# Minibinder variants against a Pandoraea phasin domain-containing protein

The target was a phasin domain-containing protein from Pandoraea, possibly a single domain of it.

Target sequence: MTEPIDTTPANAAQITAMQALRAALLSQHKVLIANDRQQYEAVFGPVPTGRFVQLLTEDAWFRWLDPLSRLIVALDEWLEQTPPLAEAGIALADEAAKLFRNADAEFGERYRLALQQAPDAVLGQRQVVVALRGVPQSPPDATGQTGTPIGQDADGAANKGNGA

Starting binder sequence: GVQALEDDLRALKDRFLDELDSPRVTTPDDEAEAYRRFIKESRALVRKAAAEAGPADADALRQGKKLFLFYKNMSGAYEGAEGLVN

Co-folded model of the target and the binder:
Amino acid sequence: MTEPIDTTPANAAQITAMQALRAALLSQHKVLIANDRQQYEAVFGPVPTGRFVQLLTEDAWFRWLDPLSRLIVALDEWLEQTPPLAEAGIALADEAAKLFRNADAEFGERYRLALQQAPDAVLGQRQVVVALRGVPQSPPDATGQTGTPIGQDADGAANKGNGA
Amino acid sequence: GVQALEDDLRALKDRFLDELDSPRVTTPDDEAEAYRRFIKESRALVRKAAAEAGPADADALRQGKKLFLFYKNMSGAYEGAEGLVN
């Protein structure tokens, strides 16, 4: 980072949009946890809730969720700044878009499966796409991220996801 | 101290998990009470650390706050399974 950090405060519109993004991500996080629990229990049998919380925090089976969990925390941190900075908010929105766009990462692979397994995840994906469109972010061609269209599956098309 | 905040939060998490496996915790209400206590105690640790932090503690305080938010944002795991906590 060779340039000075932009200290421009986020305006009210950006803050509102980032709050909506956080809400959509948190809601999808809950759906993904619930689905992944069902998949785990299909293999290993029912798990009491206390044991499940331990597994969720410590077991490799659930570690694929960590990038989303950390992103939500980063959004919490950004929203708590006085004031939140506009460029930092754009960088977070870019990170969020990359997380859901990168089909070859473990998160992307497991997320695609969750969309096939859980109708609520498809509904949540639509809300995530809507929220991402509402936040300021970098132009798609600024970083060599060509070929990443808006909303790979914008309308929760459970029958046609990313894979045709 | 502030430099131990993360370790202290992990110890609270381990005690909370042990309590959830206790035979005295048998209902969703019991689990919700244990979770609320865990978060209340964790928040108190973060507040105390924030009050005591000097400039050299800034990173440790930030990492502890991140861990607390991580635990707090997992309330959906309980609601998804039992529909109770929060």

All structures and outcomes described here were predicted by computation, and none was measured in an experiment.

## The end of helix 3 and the loop beyond

Round 1 made E82R in the starting design, the first baseline, where binder loop residue E82 had no lasting contact with the target. Predicted affinity was about the same. The arginine only grazed target T49, probably too little contact for the charge reversal to matter.

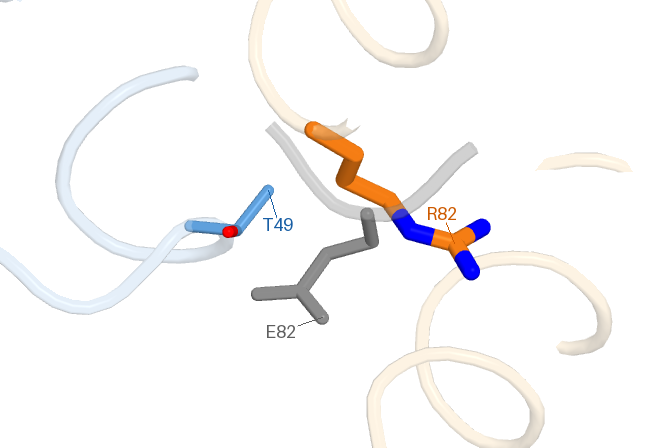
E82R beside target T49, with the old side chain in gray, the new one in orange and target residues in blue. Only one of the repeated predictions is pictured each time, with dashes for its possible hydrogen bonds; the text counts only contacts that most of the models share.

Round 2 shortened the same unengaged glutamate with E82S. The variant was predicted to bind about as tightly as the baseline. Serine found no stable partner either, and the salt bridge from binder R62 to target E77 disappeared at no evident cost.

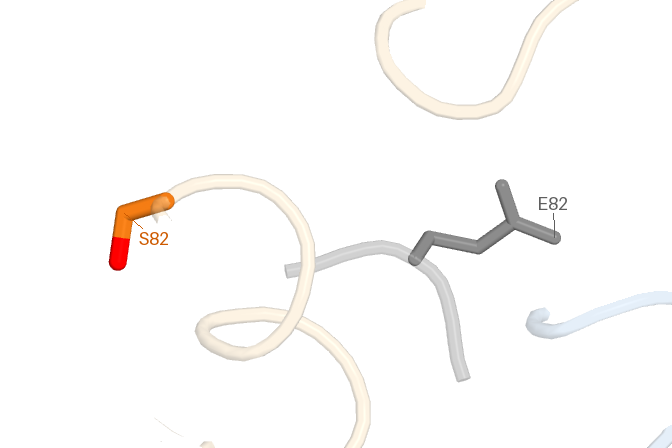
E82S, with the old binder laid onto the new pose and no target residue near enough to draw.

Round 3, E82Q, kept the size of that free side chain but removed its charge. Predicted affinity held level. Glutamine formed no persistent contact, binder L20 left target G50, and the R62 bridge was again absent. Position 82 appeared to lie outside the working interface.

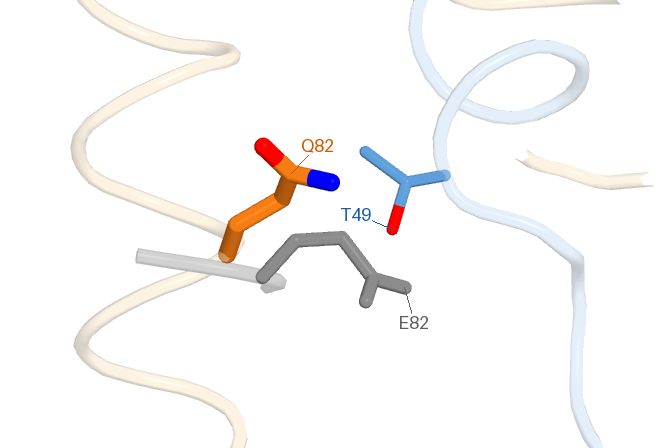
E82Q, shown with target T49.

Round 4 placed A81Q at the neighboring loop position, where alanine had no regular target partner. There was no real change in predicted binding. The longer side chain did not engage the target either, which probably explained the result, and the binder's R62 bridge was lost here too.

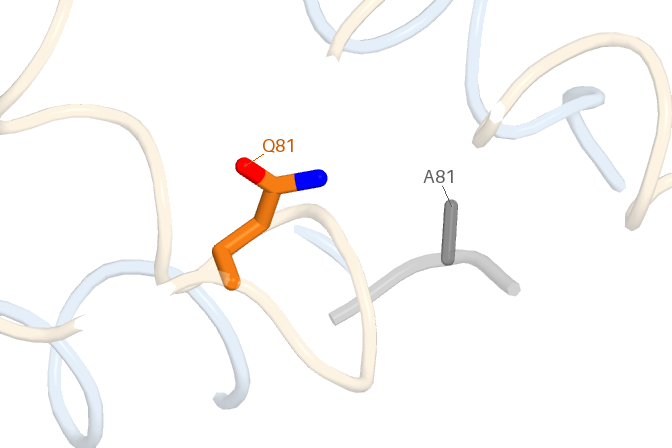
A81Q, with the old binder superimposed on the new pose and no target residue in drawing range.

Round 5 tested E79Q in helix 3, where the glutamate brushed target K30. Predicted affinity was similar, so the starting design remained the baseline. The glutamine had no consistent contact, and binder R62 again parted from target E77. Neither interaction seemed to contribute much.

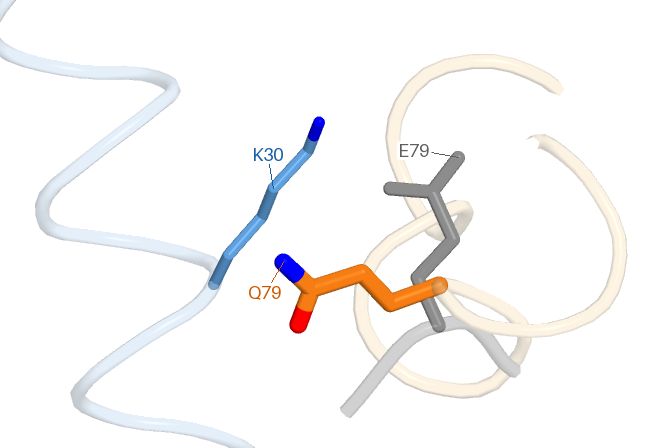
E79Q, shown with target K30.

## Along helix 3

Round 6 introduced S75F at a serine that had no sustained contact with the target. The variant was predicted to bind far more tightly and became the baseline. The phenylalanine lay against target V53 and T57, and the pose shifted: binder D21 met target G50 and hydrogen-bonded to the backbone of target R51, while binder A77 left target F52. The ring probably covered nonpolar surface that serine could not reach, though the repositioning may also have helped.

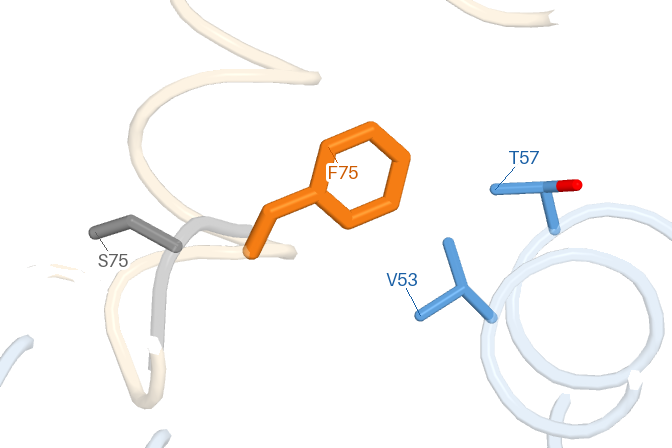
S75F, shown with target V53 and T57.

Round 7 added K66F to the S75F baseline, replacing a lysine that rested against target V73 and E77. Predicted affinity was far lower. The ring touched target D66, S69, R70 and V73, but the pose moved, separating binder D21 from target G50 and R51, and binder L69 from target D76. A flexible, positive side chain probably suited this largely polar patch better, and the new contacts apparently did not repay those lost.

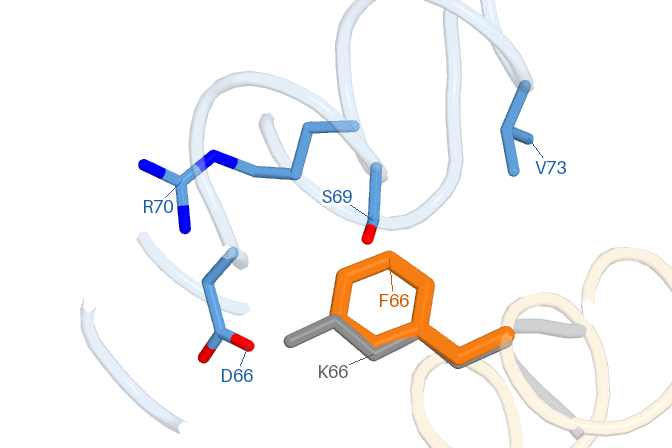
K66F with target D66, S69, R70 and V73, the old binder overlaid on the new pose.

Round 8 tried M74W, at a methionine nestled against target H29 and L56. This design was predicted to bind far more weakly and was dropped. It could not be placed reliably on the target, so its contacts were uncertain. One possibility was that the rigid indole was too bulky for a space that accommodated a slender chain.

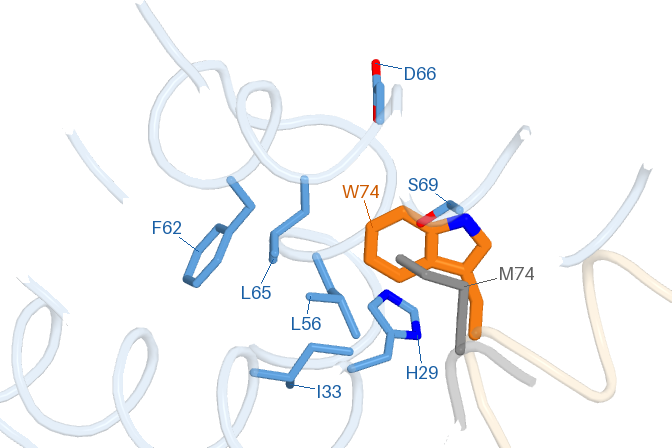
M74W, shown with target residues including H29, L56, D66 and S69.

Round 9, F70V, removed a ring that leaned on target S69. Predicted affinity fell far below the baseline's. Valine only skimmed target V73, and although binder L17 reached target G50, binder D21 lost its hydrogen bond to the backbone of target R51. The short, branched residue probably could not fill the space the ring had occupied.

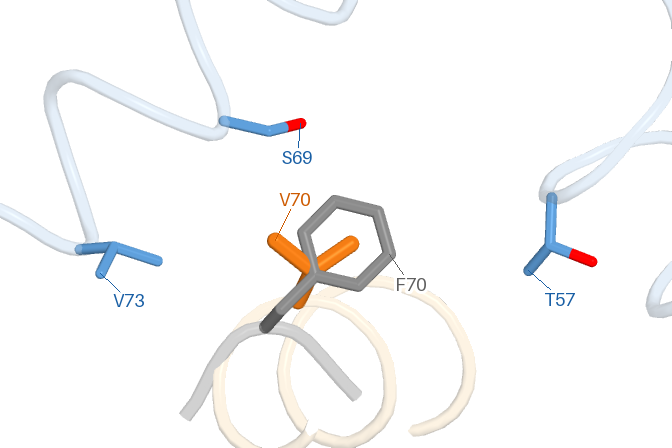
F70V, shown with target T57, S69 and V73.

Round 10 made A77V, where alanine had only a glancing contact with target K30. Predicted affinity was higher, and the mutation joined S75F in the baseline. Valine settled against target K30 and I33 with no contact changes elsewhere. Its extra methyl groups likely closed a small gap beside the isoleucine and the nonpolar stem of the lysine.

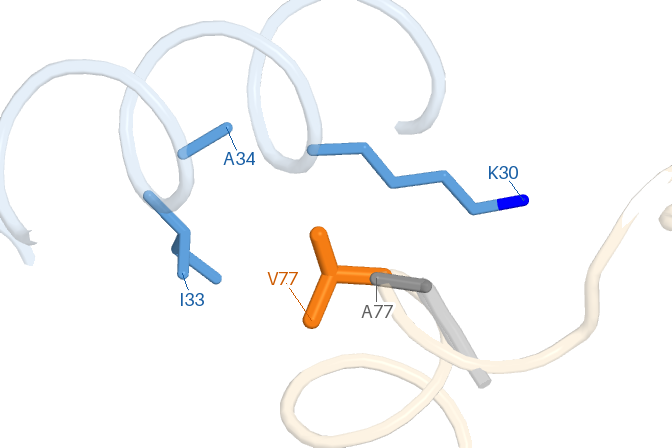
A77V, shown with target K30, I33 and A34.

## The helix 1 face

Round 11 brought in L17A, trimming a leucine that lay against target V53 and Q54. The variant was predicted to bind more tightly, and L17A was carried forward with S75F and A77V. Alanine kept both partners and also touched target G50. Binder K13 and D14 gained hydrogen bonds to target Q54, and K13 met target V53, while binder L20 and Y78 lost contact with that valine. The smaller residue may have let helix 1 sit closer, bringing its polar groups within reach.

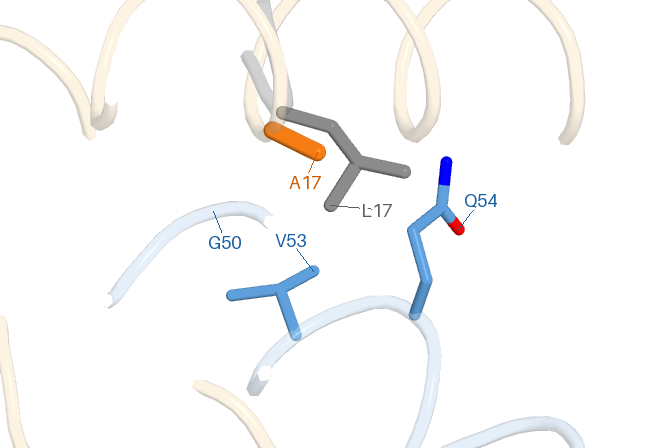
L17A, shown with target G50, V53 and Q54.

## The C-terminal turn of helix 3

Round 12 tested E79L on this baseline, in which the glutamate formed a salt bridge with target K30. Predicted affinity was essentially unchanged. Leucine made only faint contact with target T49. Binder E31 gained a hydrogen bond to that threonine, binder V77 and Y78 reached target L26 and R37 respectively, and binder F75 lost target L56. These changes may have balanced out, but together with E79Q the result suggested that the charge was dispensable.

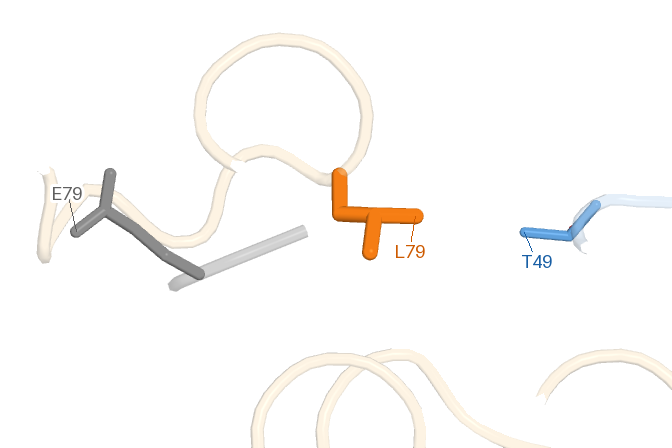
E79L with target T49, the old binder laid onto the new pose.

Round 13 exchanged a tyrosine resting on target T49 through Y78L. The variant and the baseline were predicted to bind about equally. Leucine kept that contact, so the aromatic ring seemed unnecessary. Binder K13 and E31 gained hydrogen bonds to target T57 and T49 respectively, and binder L20 regained target V53. The salt bridges from binder K66 to target E77 and from binder E79 to target K30 were lost, perhaps offsetting those gains.

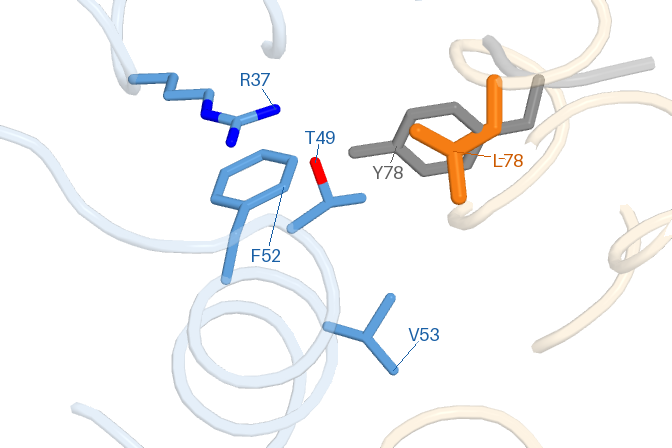
Y78L, shown with target R37, T49, F52 and V53.

## The middle of helix 3

Round 14 applied M74K to the methionine lying against target H29 and L56. Predicted affinity stayed near the baseline's. Lysine preserved both contacts and added a salt bridge to target D66 and a hydrogen bond to target S69. The cost of taking its charge out of water may have cancelled their benefit. Set beside M74W, this suggested that a slim, flexible shape mattered more here than charge.

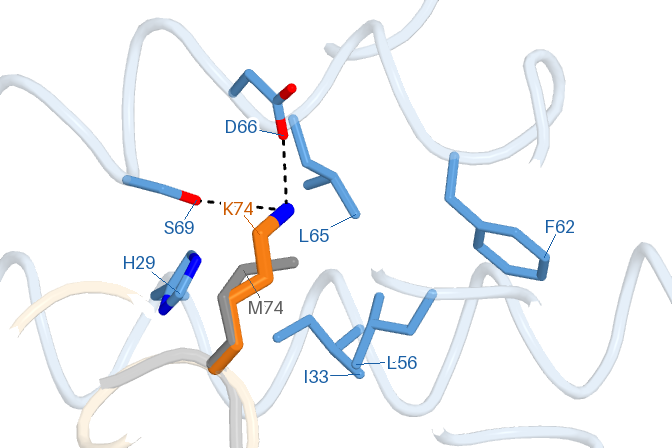
M74K, shown with target residues including H29, L56, D66 and S69.

Round 15 made L69H, at a leucine in contact with target V73 and D76. Predicted binding was comparable, and the baseline stood. Histidine retained both partners and hydrogen-bonded to target E80. Binder K72 formed a salt bridge with target D76, while binder K66 lost its packing against target E77. The contacts did not explain why the added polar interactions brought no net gain.

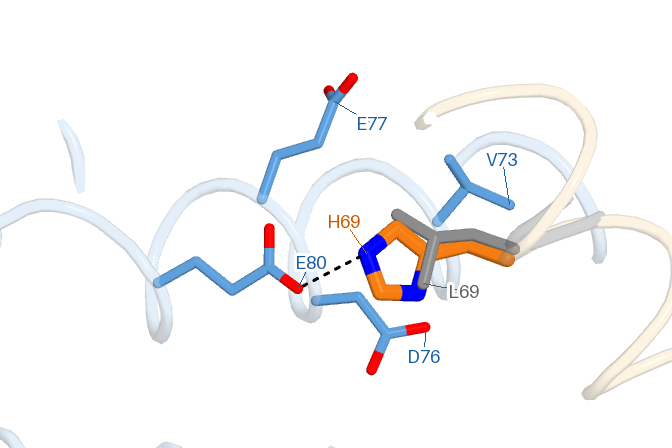
L69H, shown with target V73, D76, E77 and E80.

## The whole interface

The best design of the series carried L17A, S75F and A77V. It was predicted to bind far more tightly than the starting design, with a confidently modelled interface.

Final binder sequence: GVQALEDDLRALKDRFADELDSPRVTTPDDEAEAYRRFIKESRALVRKAAAEAGPADADALRQGKKLFLFYKNMFGVYEGAEGLVN

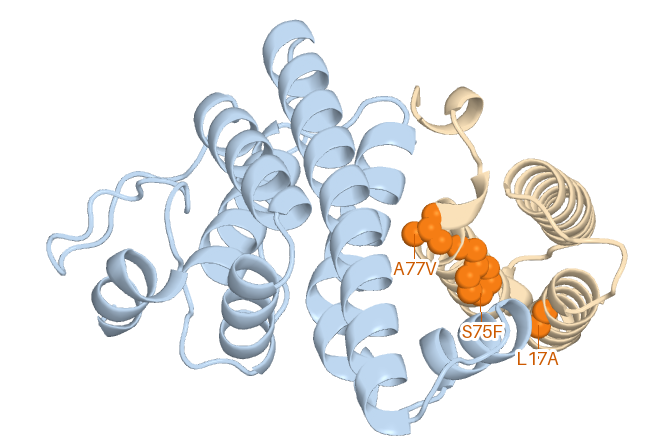
The final complex, with the target in pale blue, the binder in pale orange and side chains that differ from the start as orange spheres.

The predictions favored a binder that covered target V53 and its neighbors from both helix 1 and helix 3. That meant a large hydrophobic residue, phenylalanine, at binder position 75 and a small one, alanine, at 17. Around them, binder K13 and D14 hydrogen-bonded to target Q54, and binder D21 to the target backbone from T49 to R51, although these binder positions were never varied.

Elsewhere on helix 3, the predictions favored valine over alanine at 77, beside target K30, and a bulky ring at 70, against target S69. They preferred lysine at 66, near target E77, and an unbranched, flexible chain at 74, where methionine and lysine both fitted against target H29 and L56. Binder positions 69, 78, 79, 81 and 82 tolerated the substitutions tried without benefiting from them.

The changes to avoid, each with far lower predicted affinity, were phenylalanine at 66, tryptophan at 74 and shrinking 70 to valine. Overall, the predictions rewarded side chains sized to their own patch of the target, while extra hydrogen bonds or salt bridges did not by themselves ensure a gain.